Side-chain replacements in a nanobody against an Oscillospiraceae four helix bundle protein

The starting design is a nanobody modelled against the helices and adjoining loops of a four helix bundle protein from an Oscillospiraceae bacterium.

Target: MLKCIRGDIVKENKLIELSMDFSVSVLNAVDSIKGHYALINQIERSATSIGANIHEANYAQSKADFISKLQIALKETYETEYWLELFQKAGFLNEVTTKALLNQCGTIRRLLIASVNTAKNNK

Starting nanobody: QVQLAESGGGLVQPGGSLRLSCSASGGDSRFELMGWYRQAPGKQRELVASIFNQSGGTTNYADSVKGRFTISRDNVEKRVYLEMNNLKPEDTAVYYCNAAIGVDTYWGQGTQVTVSS

Computed backbone of the complex, before any changes:
């Protein structure tokens, strides 16, 4: 890496913590849903993939690889938001829990966007 | 069967502090989310703060209370607390405890908080 910025390290650590917490929150929320197991598998995959790709970014071989991993995580946030909205509209999950999960996901999404932009603009 | 009981409301001067408490009974310990909402006369009920049921559980706050209010949870006693500092007249409302799991949500009866000189 051309340079190590303390702010980038702090952002990455925060993303790791938040995405792990979000993954656990989603897993706990869907544990109470009966049936619809193919759809539950989809939201579990997308939600946990956010944190997995953020974690993998720590092992990036280049700046381009780092950005690529964060962009994958970002795309997984959009997919997860879709599943959360679908689950609520379909009556699988209450509105209170759904709004809280969307807020967590949105915080991660905004940090990912900022991290990608910072990485692209650094030499 | 699930029952939520709030306590700790009252009258306080601007700049003062209160601590709200809520206990859950009749259900299991699997509530995925607990929190506090408030409703002023003629207004819709709005989120104040919520906390997920997990170690180091993530908190959510309304922008209007960030930095002044703190939500916490005692998982052993199935209680949730709201510490309210630097209270303002606009915080005056009935505060409701909330718990959520699966398709279900539960609400307490509410406790009045009045911030006035």
């Amino acid at each position: 890496m051309l340079k190590c910025i303390r702010g980038d390290i702090v952002k990455e650590n925060k993303l790791i913590e938040l995405s792990m917490d979000f993954s656990v929150s989603v897993l706990n929320a869907v544990d109470s849903i009966k049936g619809h197991y193919a759809l539950i598998n989809q939201i579990e995959r997308s939600a946990t993939s956010i944190g997995a790709n953020i974690h993998e970014a720590n092992y990036a071989q280049s700046k381009a690889d780092f950005i690529s991993k964060l962009q994958i995580a970002l795309k997984e946030t959009y997919e997860t938001e879709y599943w959360l909205e679908l689950f609520q509209k379909a009556g699988f999950l209450n509105e209170v829990t759904t709004k809280a999960l969307l807020n967590q996901c949105g915080t991660i999404r905004r940090l990912l966007i900022a991290s990608v932009n910072t990485a692209k603009n650094n030499k | 069967q699930v029952q939520l009981a709030e306590s700790g409301g009252g009258l306080v001067q601007p700049g003062g502090s209160l601590r709200l408490s809520c206990s859950a009974s009749g259900g299991d310990s699997r509530f995925e989310l607990m929190g506090w909402y408030r409703q002023a006369p003629g207004k819709q009920r709005e989120l104040v703060a919520s906390i997920f049921n997990q170690s180091g559980g993530t908190t959510n706050y309304a922008d209007s209370v960030k930095g002044r209010f703190t939500i916490s949870r005692d998982n052993v006693e199935k209680r949730v607390y709201l510490e309210m500092n630097n209270l303002k007249p606009e915080d005056t409302a009935v505060y409701y405890c909330n718990a959520a799991i699966g398709v279900d949500t539960y609400w307490g009866q509410g406790t009045q908080v009045t911030v006035s000189s």

Numbering is sequential along each chain, and residues are the binder's unless marked as the target's. In CDR2, F52 lies across target S25, A100, L101 and Q104. L33 of CDR1 meets target V96 and A100, while CDR3 runs past target F92, N94 and V96. All structures and binding effects here are model predictions, and experiments might disagree.

1. The first variant combines E32A, F52V, Q54F and V103L. E32 hydrogen-bonds to target N94 and T97, Q54 to target S25, and V103 touches target F92. The variant is predicted to associate far less readily than the start, with no reliable placement. Shrinking F52 may empty its patch, though four replacements share the blame.

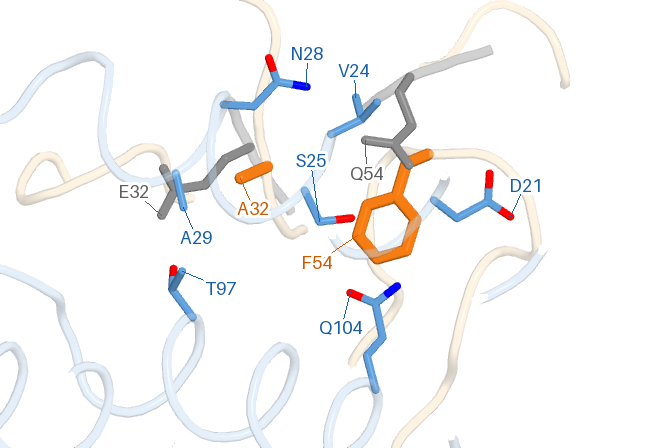
Q54F and E32A near target V24, S25, A29 and T97, with old side chains gray, new ones orange and target residues blue. The close-ups each come from a single predicted structure, whose polar contacts are dashed; the discussion ignores those that don't recur across predictions.

2. F52M and I101F replace the ring lying on target A100 and L101 and a residue grazing target N94. The predicted verdict is severe impairment. No dependable pose emerges, perhaps because flexible methionine cannot stand in for a flat ring.

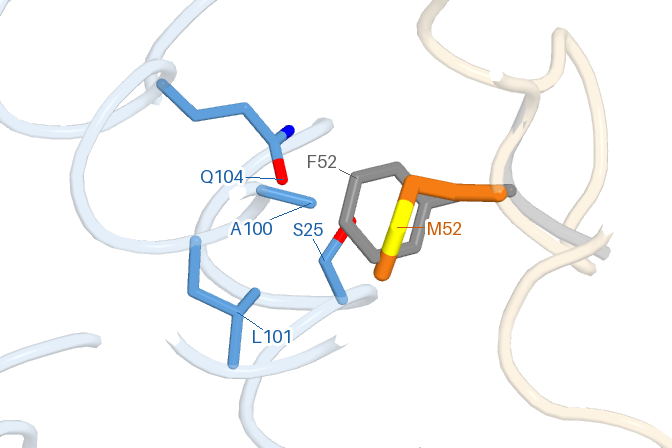
F52M beside target S25, A100, L101 and Q104.

3. L33F and Q54R enlarge the side chains meeting target V96 and A100, and target V24 and S25, respectively. They make a much poorer predicted binder. Its position is uncertain, and either residue could be too bulky.

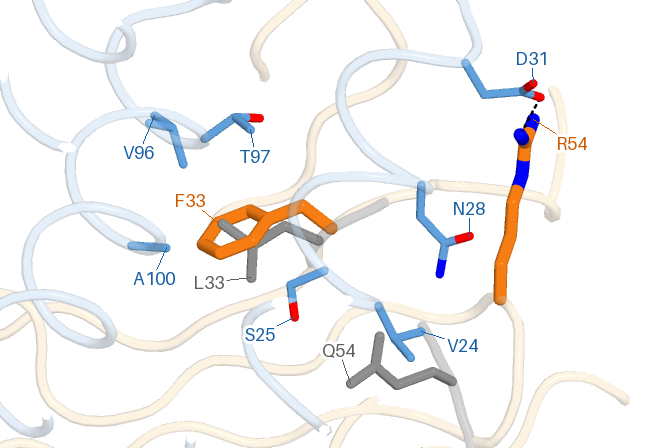
Q54R and L33F near target V24, S25, V96 and A100.

4. N53G removes a faint contact with target N28, and N98Q lengthens a neighbor of target V96. Together they produce a large loss in computed binding, with no settled pose. Glycine might loosen CDR2, or glutamine might crowd that valine.

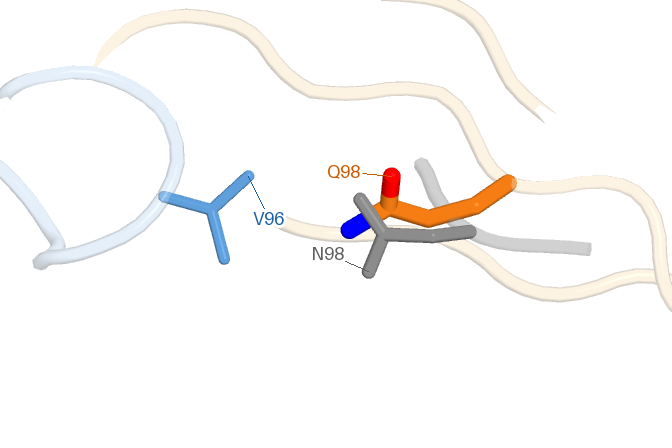
N98Q beside target V96.

5. F52Q, Q54N, A100I and V103A alter both CDR2 contacts around target S25, plus residues touching target V96 and F92. Modelled association is far weaker, and docking is unreliable. A polar amide probably suits the greasy patch under F52 badly, but nothing isolates it.

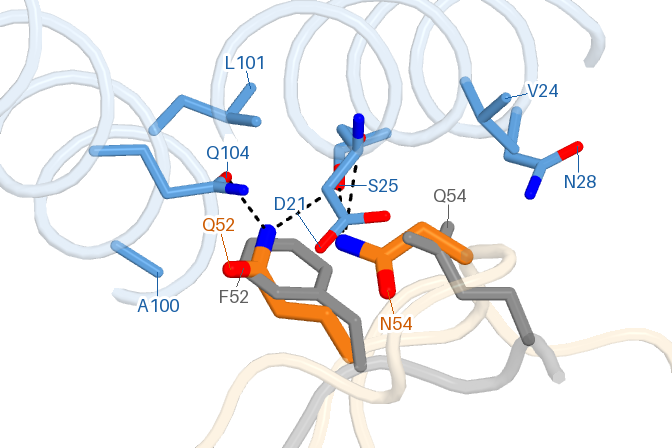
Q54N and F52Q near target V24, S25, A100 and L101.

6. L33F and T105E change two residues lying against target V96. The prediction is strong impairment, without a trustworthy pose. L33F now appears in two losses, hinting at limited room there.

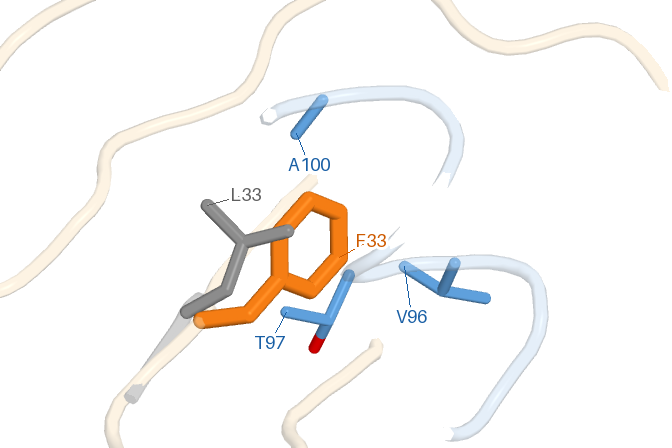
L33F, laid onto the earlier design's pose, near target V96, T97 and A100.

7. E32N and Q54T shorten the residues bonded to target N94 and T97, and to target S25. They make a better predicted binder, which becomes the working design. N32 now rests against target N28. T54 touches target V24 and S25 and hydrogen-bonds to target D21, as do the backbones of G56 and T58. Shorter side chains may let CDR2 settle closer.

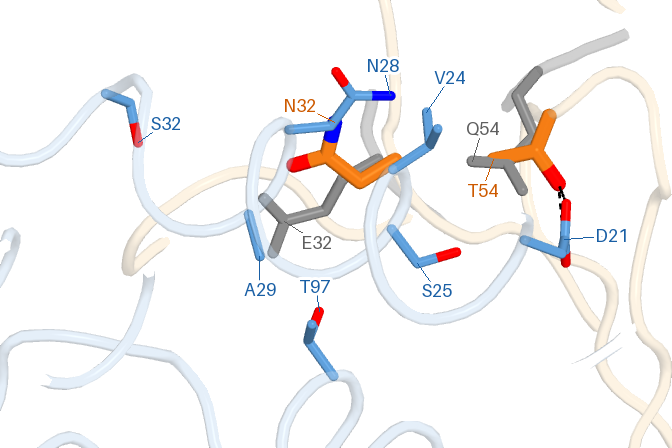
Q54T and E32N near target D21, V24, S25 and N28.

8. Next come G56S, T58P, V103R and T105E. G56 and T58 bond to target D21, T58 also to target Q104, while V103 touches target F92 and T105 meets target N94 and V96. Computed binding gains, and all four are kept.

S56 hydrogen-bonds to target D21, and P58 leans against it. R103 bonds to the backbone of target G91, and E105 to that of target E95 and V96, despite the like charge on target E95. T54 trades target D21 for N28, to which N32 now hydrogen-bonds. The added backbone bonds may secure CDR3, though no replacement earns sole credit.

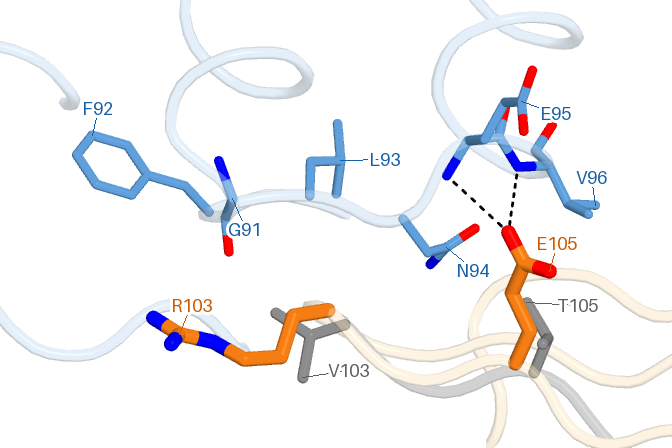
T105E and V103R along target G91, F92, E95 and V96.

9. T54D changes the threonine against target V24 and N28, and E105T reverts the glutamate bonded to the target backbone. The variant is predicted to associate about as readily as the working design, which stays. D54 keeps only target V24, T105 lacks the backbone bonds, and N32, Y37 and W107 lose contacts. Relief from repulsion by target E95 may offset these losses.

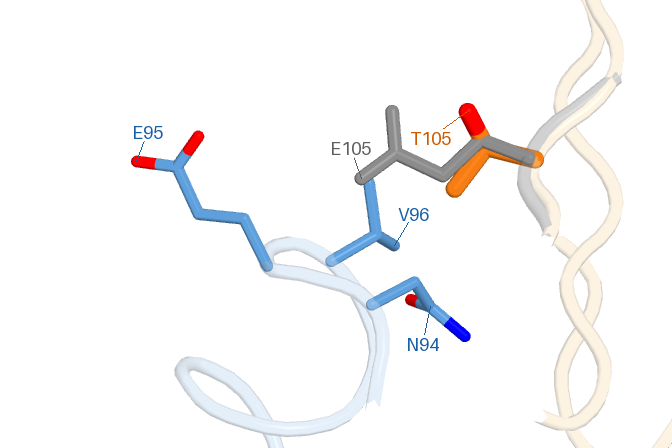
E105T beside target N94, E95 and V96.

10. S50H enlarges a residue skimming target A100, F52G deletes the ring, and R103G removes the side chain reaching target G91. The computed verdict is heavy impairment. No firm pose remains, plausibly because two contacting side chains vanish.

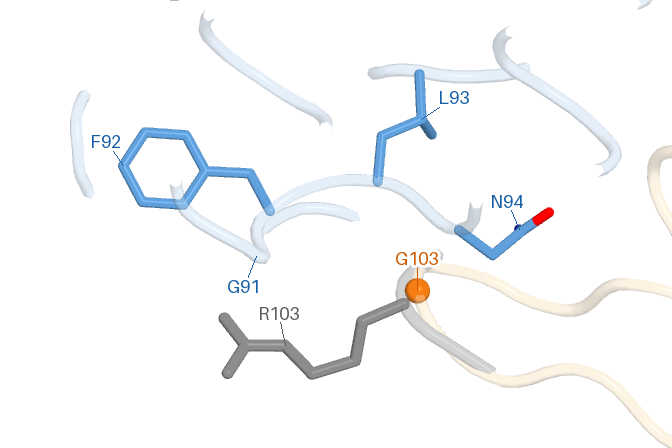
R103G, laid onto the earlier design's pose, near target G91 and F92.

11. S29V, N53I and I101V affect the edges: S29 has no steady contact, N53 brushes target N28, and I101 rests against target S32. The result is a better predicted binder and the new working design. V29 and I53 make no lasting contact, and V101 only grazes target S32 and N94, so contacts do not explain the gain.

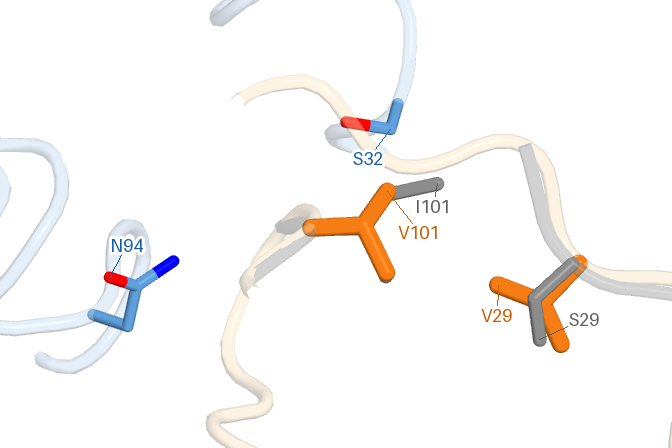
I101V and S29V, with target S32 and N94.

12. N32R, S50N, F52Y and N98L replace residues bonded to target N28 and S32, skimming target A100, covering target L101, and touching target V96, respectively. They produce a large predicted loss. Yet R32 forms a salt bridge with target D31, and Y52 adds hydrogen bonds to target A100, L101 and Q104. Binder A100 loses target V96. Burying a hydroxyl may cost more than its bonds return, but the cause is unresolved.

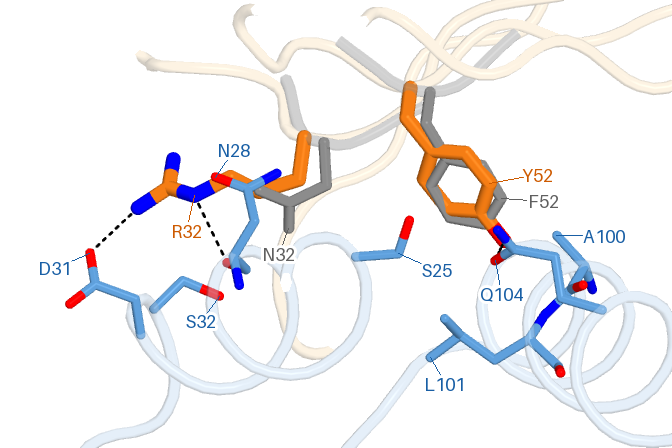
F52Y and N32R near target N28, D31, A100, L101 and Q104.

13. S50D, F52Y, S56V and N98L revisit three of those sites and alter the serine bonded to target D21. Predicted association falls sharply, with no credible pose. Valine cannot supply serine's hydrogen bond, and D50 may bury a charge.

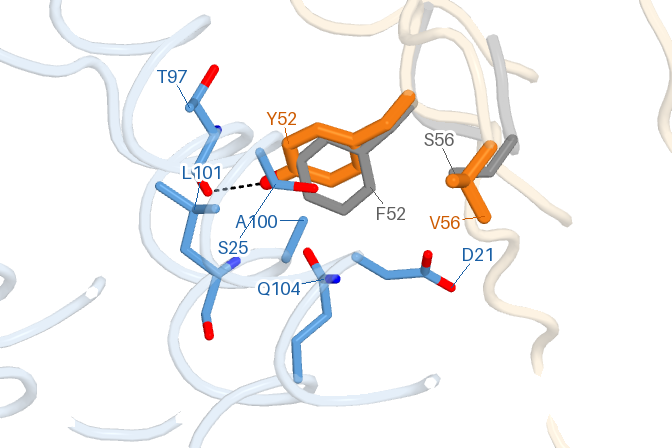
F52Y and S56V near target D21, S25, A100 and L101.

14. R30M, L33I, F52N and G102D change a salt bridge to target D31, both main hydrophobic contacts, and a glycine whose backbone bonds to target S32 and N94. The modelled verdict is major impairment, and placement is uncertain. Any of the four could contribute, including a side chain crowding the close approach at 102.

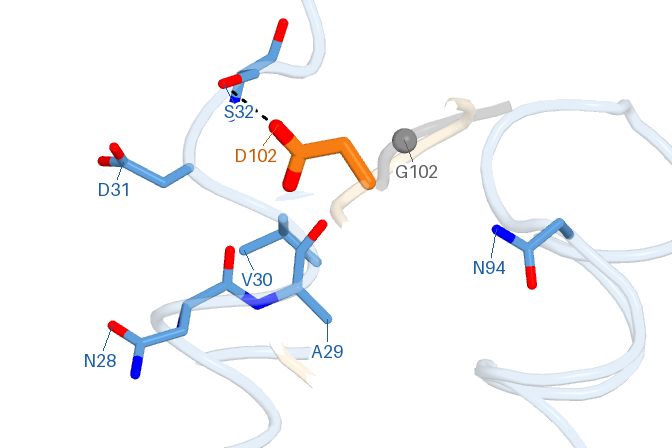
G102D near target D31, S32 and N94.

15. S50N, P58E and D104E replace residues skimming target A100, leaning on target D21, and bonding through the backbone to target N94. They make a far poorer predicted binder. N50 still only skims, E104 loses the bond, and E58 touches target Q104 but puts negative charge beside target D21. Repulsion and the lost bond are both plausible causes.

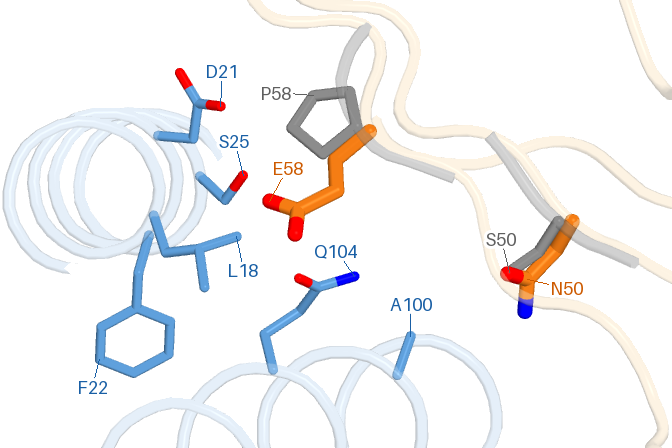
P58E and S50N near target D21, A100 and Q104.

16. R30K, F52S and G102N alter the salt bridge to target D31, the ring over target L101, and the glycine against target N94. Computed binding drops steeply, leaving no reliable pose. Lysine keeps the charge, so the other two seem likelier causes.

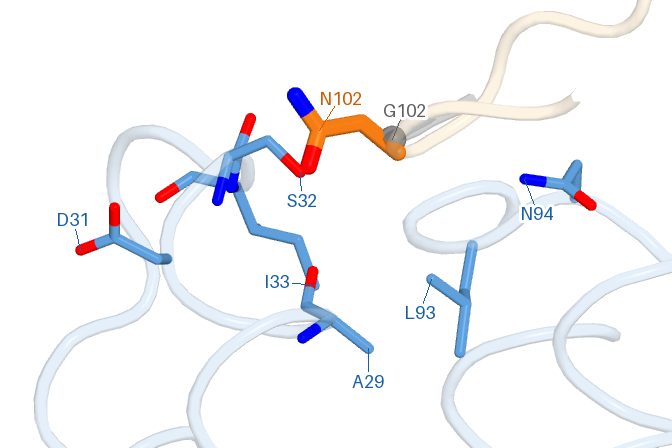
G102N, laid onto the earlier design's pose, near target S32 and N94.

17. V101P and D104N flank that glycine, where V101 grazes target S32 and N94 and the D104 backbone bonds to target N94. The variant is expected to associate far less readily. Its pose is unresolved, perhaps because proline distorts CDR3.

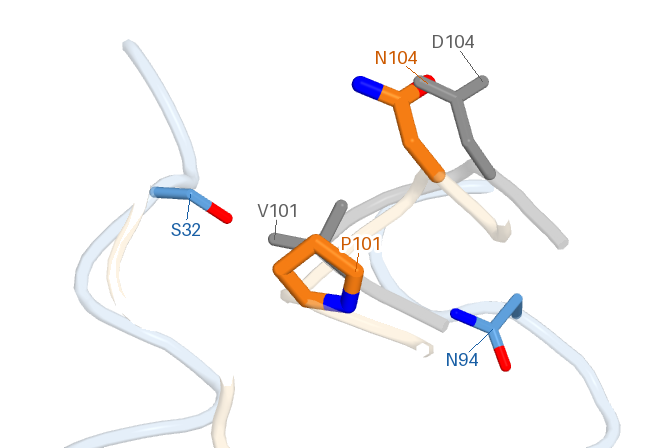
D104N and V101P near target S32 and N94.

18. L33K and F52L change the two hydrophobic side chains that share target A100. The predicted verdict is severe impairment, with no stable placement. Lysine likely brings charge into a nonpolar contact, while leucine covers less than the ring.

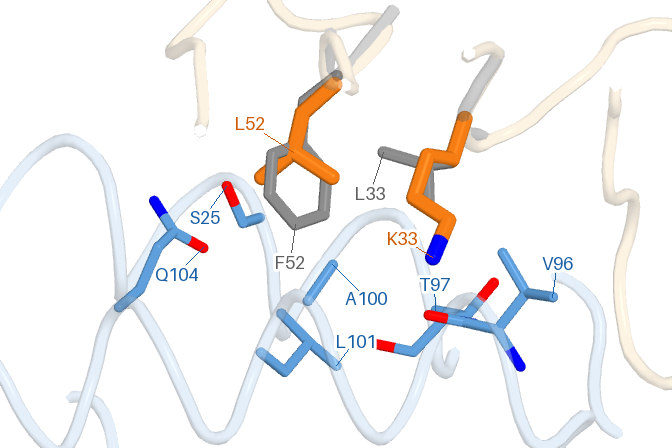
F52L and L33K, laid onto the earlier design's pose, near target V96, A100 and L101.

19. L33S, S50M, F52Y and E105N change residues gathered around target V96 and A100. They make a much poorer predicted binder that cannot be placed with certainty. Serine probably leaves target V96 less covered, though the other replacements may matter too.

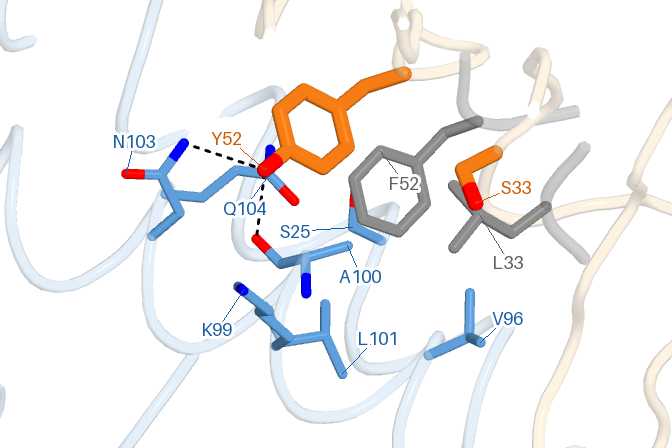
F52Y and L33S near target S25, V96, A100 and L101.

The best design is variant 11, predicted to bind far better than the start, with a confidently modelled interface. It carries S29V, E32N, N53I, Q54T, G56S, T58P, I101V, V103R and T105E.

Final nanobody: QVQLAESGGGLVQPGGSLRLSCSASGGDVRFNLMGWYRQAPGKQRELVASIFITSSGPTNYADSVKGRFTISRDNVEKRVYLEMNNLKPEDTAVYYCNAAVGRDEYWGQGTQVTVSS

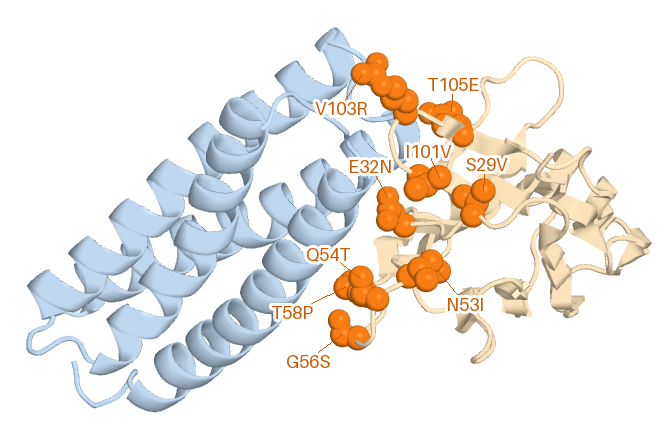
The whole final complex, with the target pale blue, the binder pale orange and side chains that differ from the start as orange spheres.

The predictions favor a hydrophobic center: F52 over target S25, A100, L101 and Q104, and L33 against target V96, which Y37, N98, binder A100 and W107 also surround. Every variant altering position 33, 50 or 52 fares far worse, although none changes one alone.

Around that center, the models favor compact polar residues at 32, 54 and 56, facing target N28, V24 and D21, with proline at 58. R30 pairs with target D31, and N60 bonds to target N103. CDR3 holds target N94 through the backbones of G102 and D104, with R103 reaching target G91, while position 105 appears to accept glutamate or threonine.

The predictions argue against extra bulk or polarity in the center, an acid at 58 beside target D21, and changes that disturb the CDR3 backbone around G102. Additional hydrogen bonds do not by themselves ensure better predicted binding.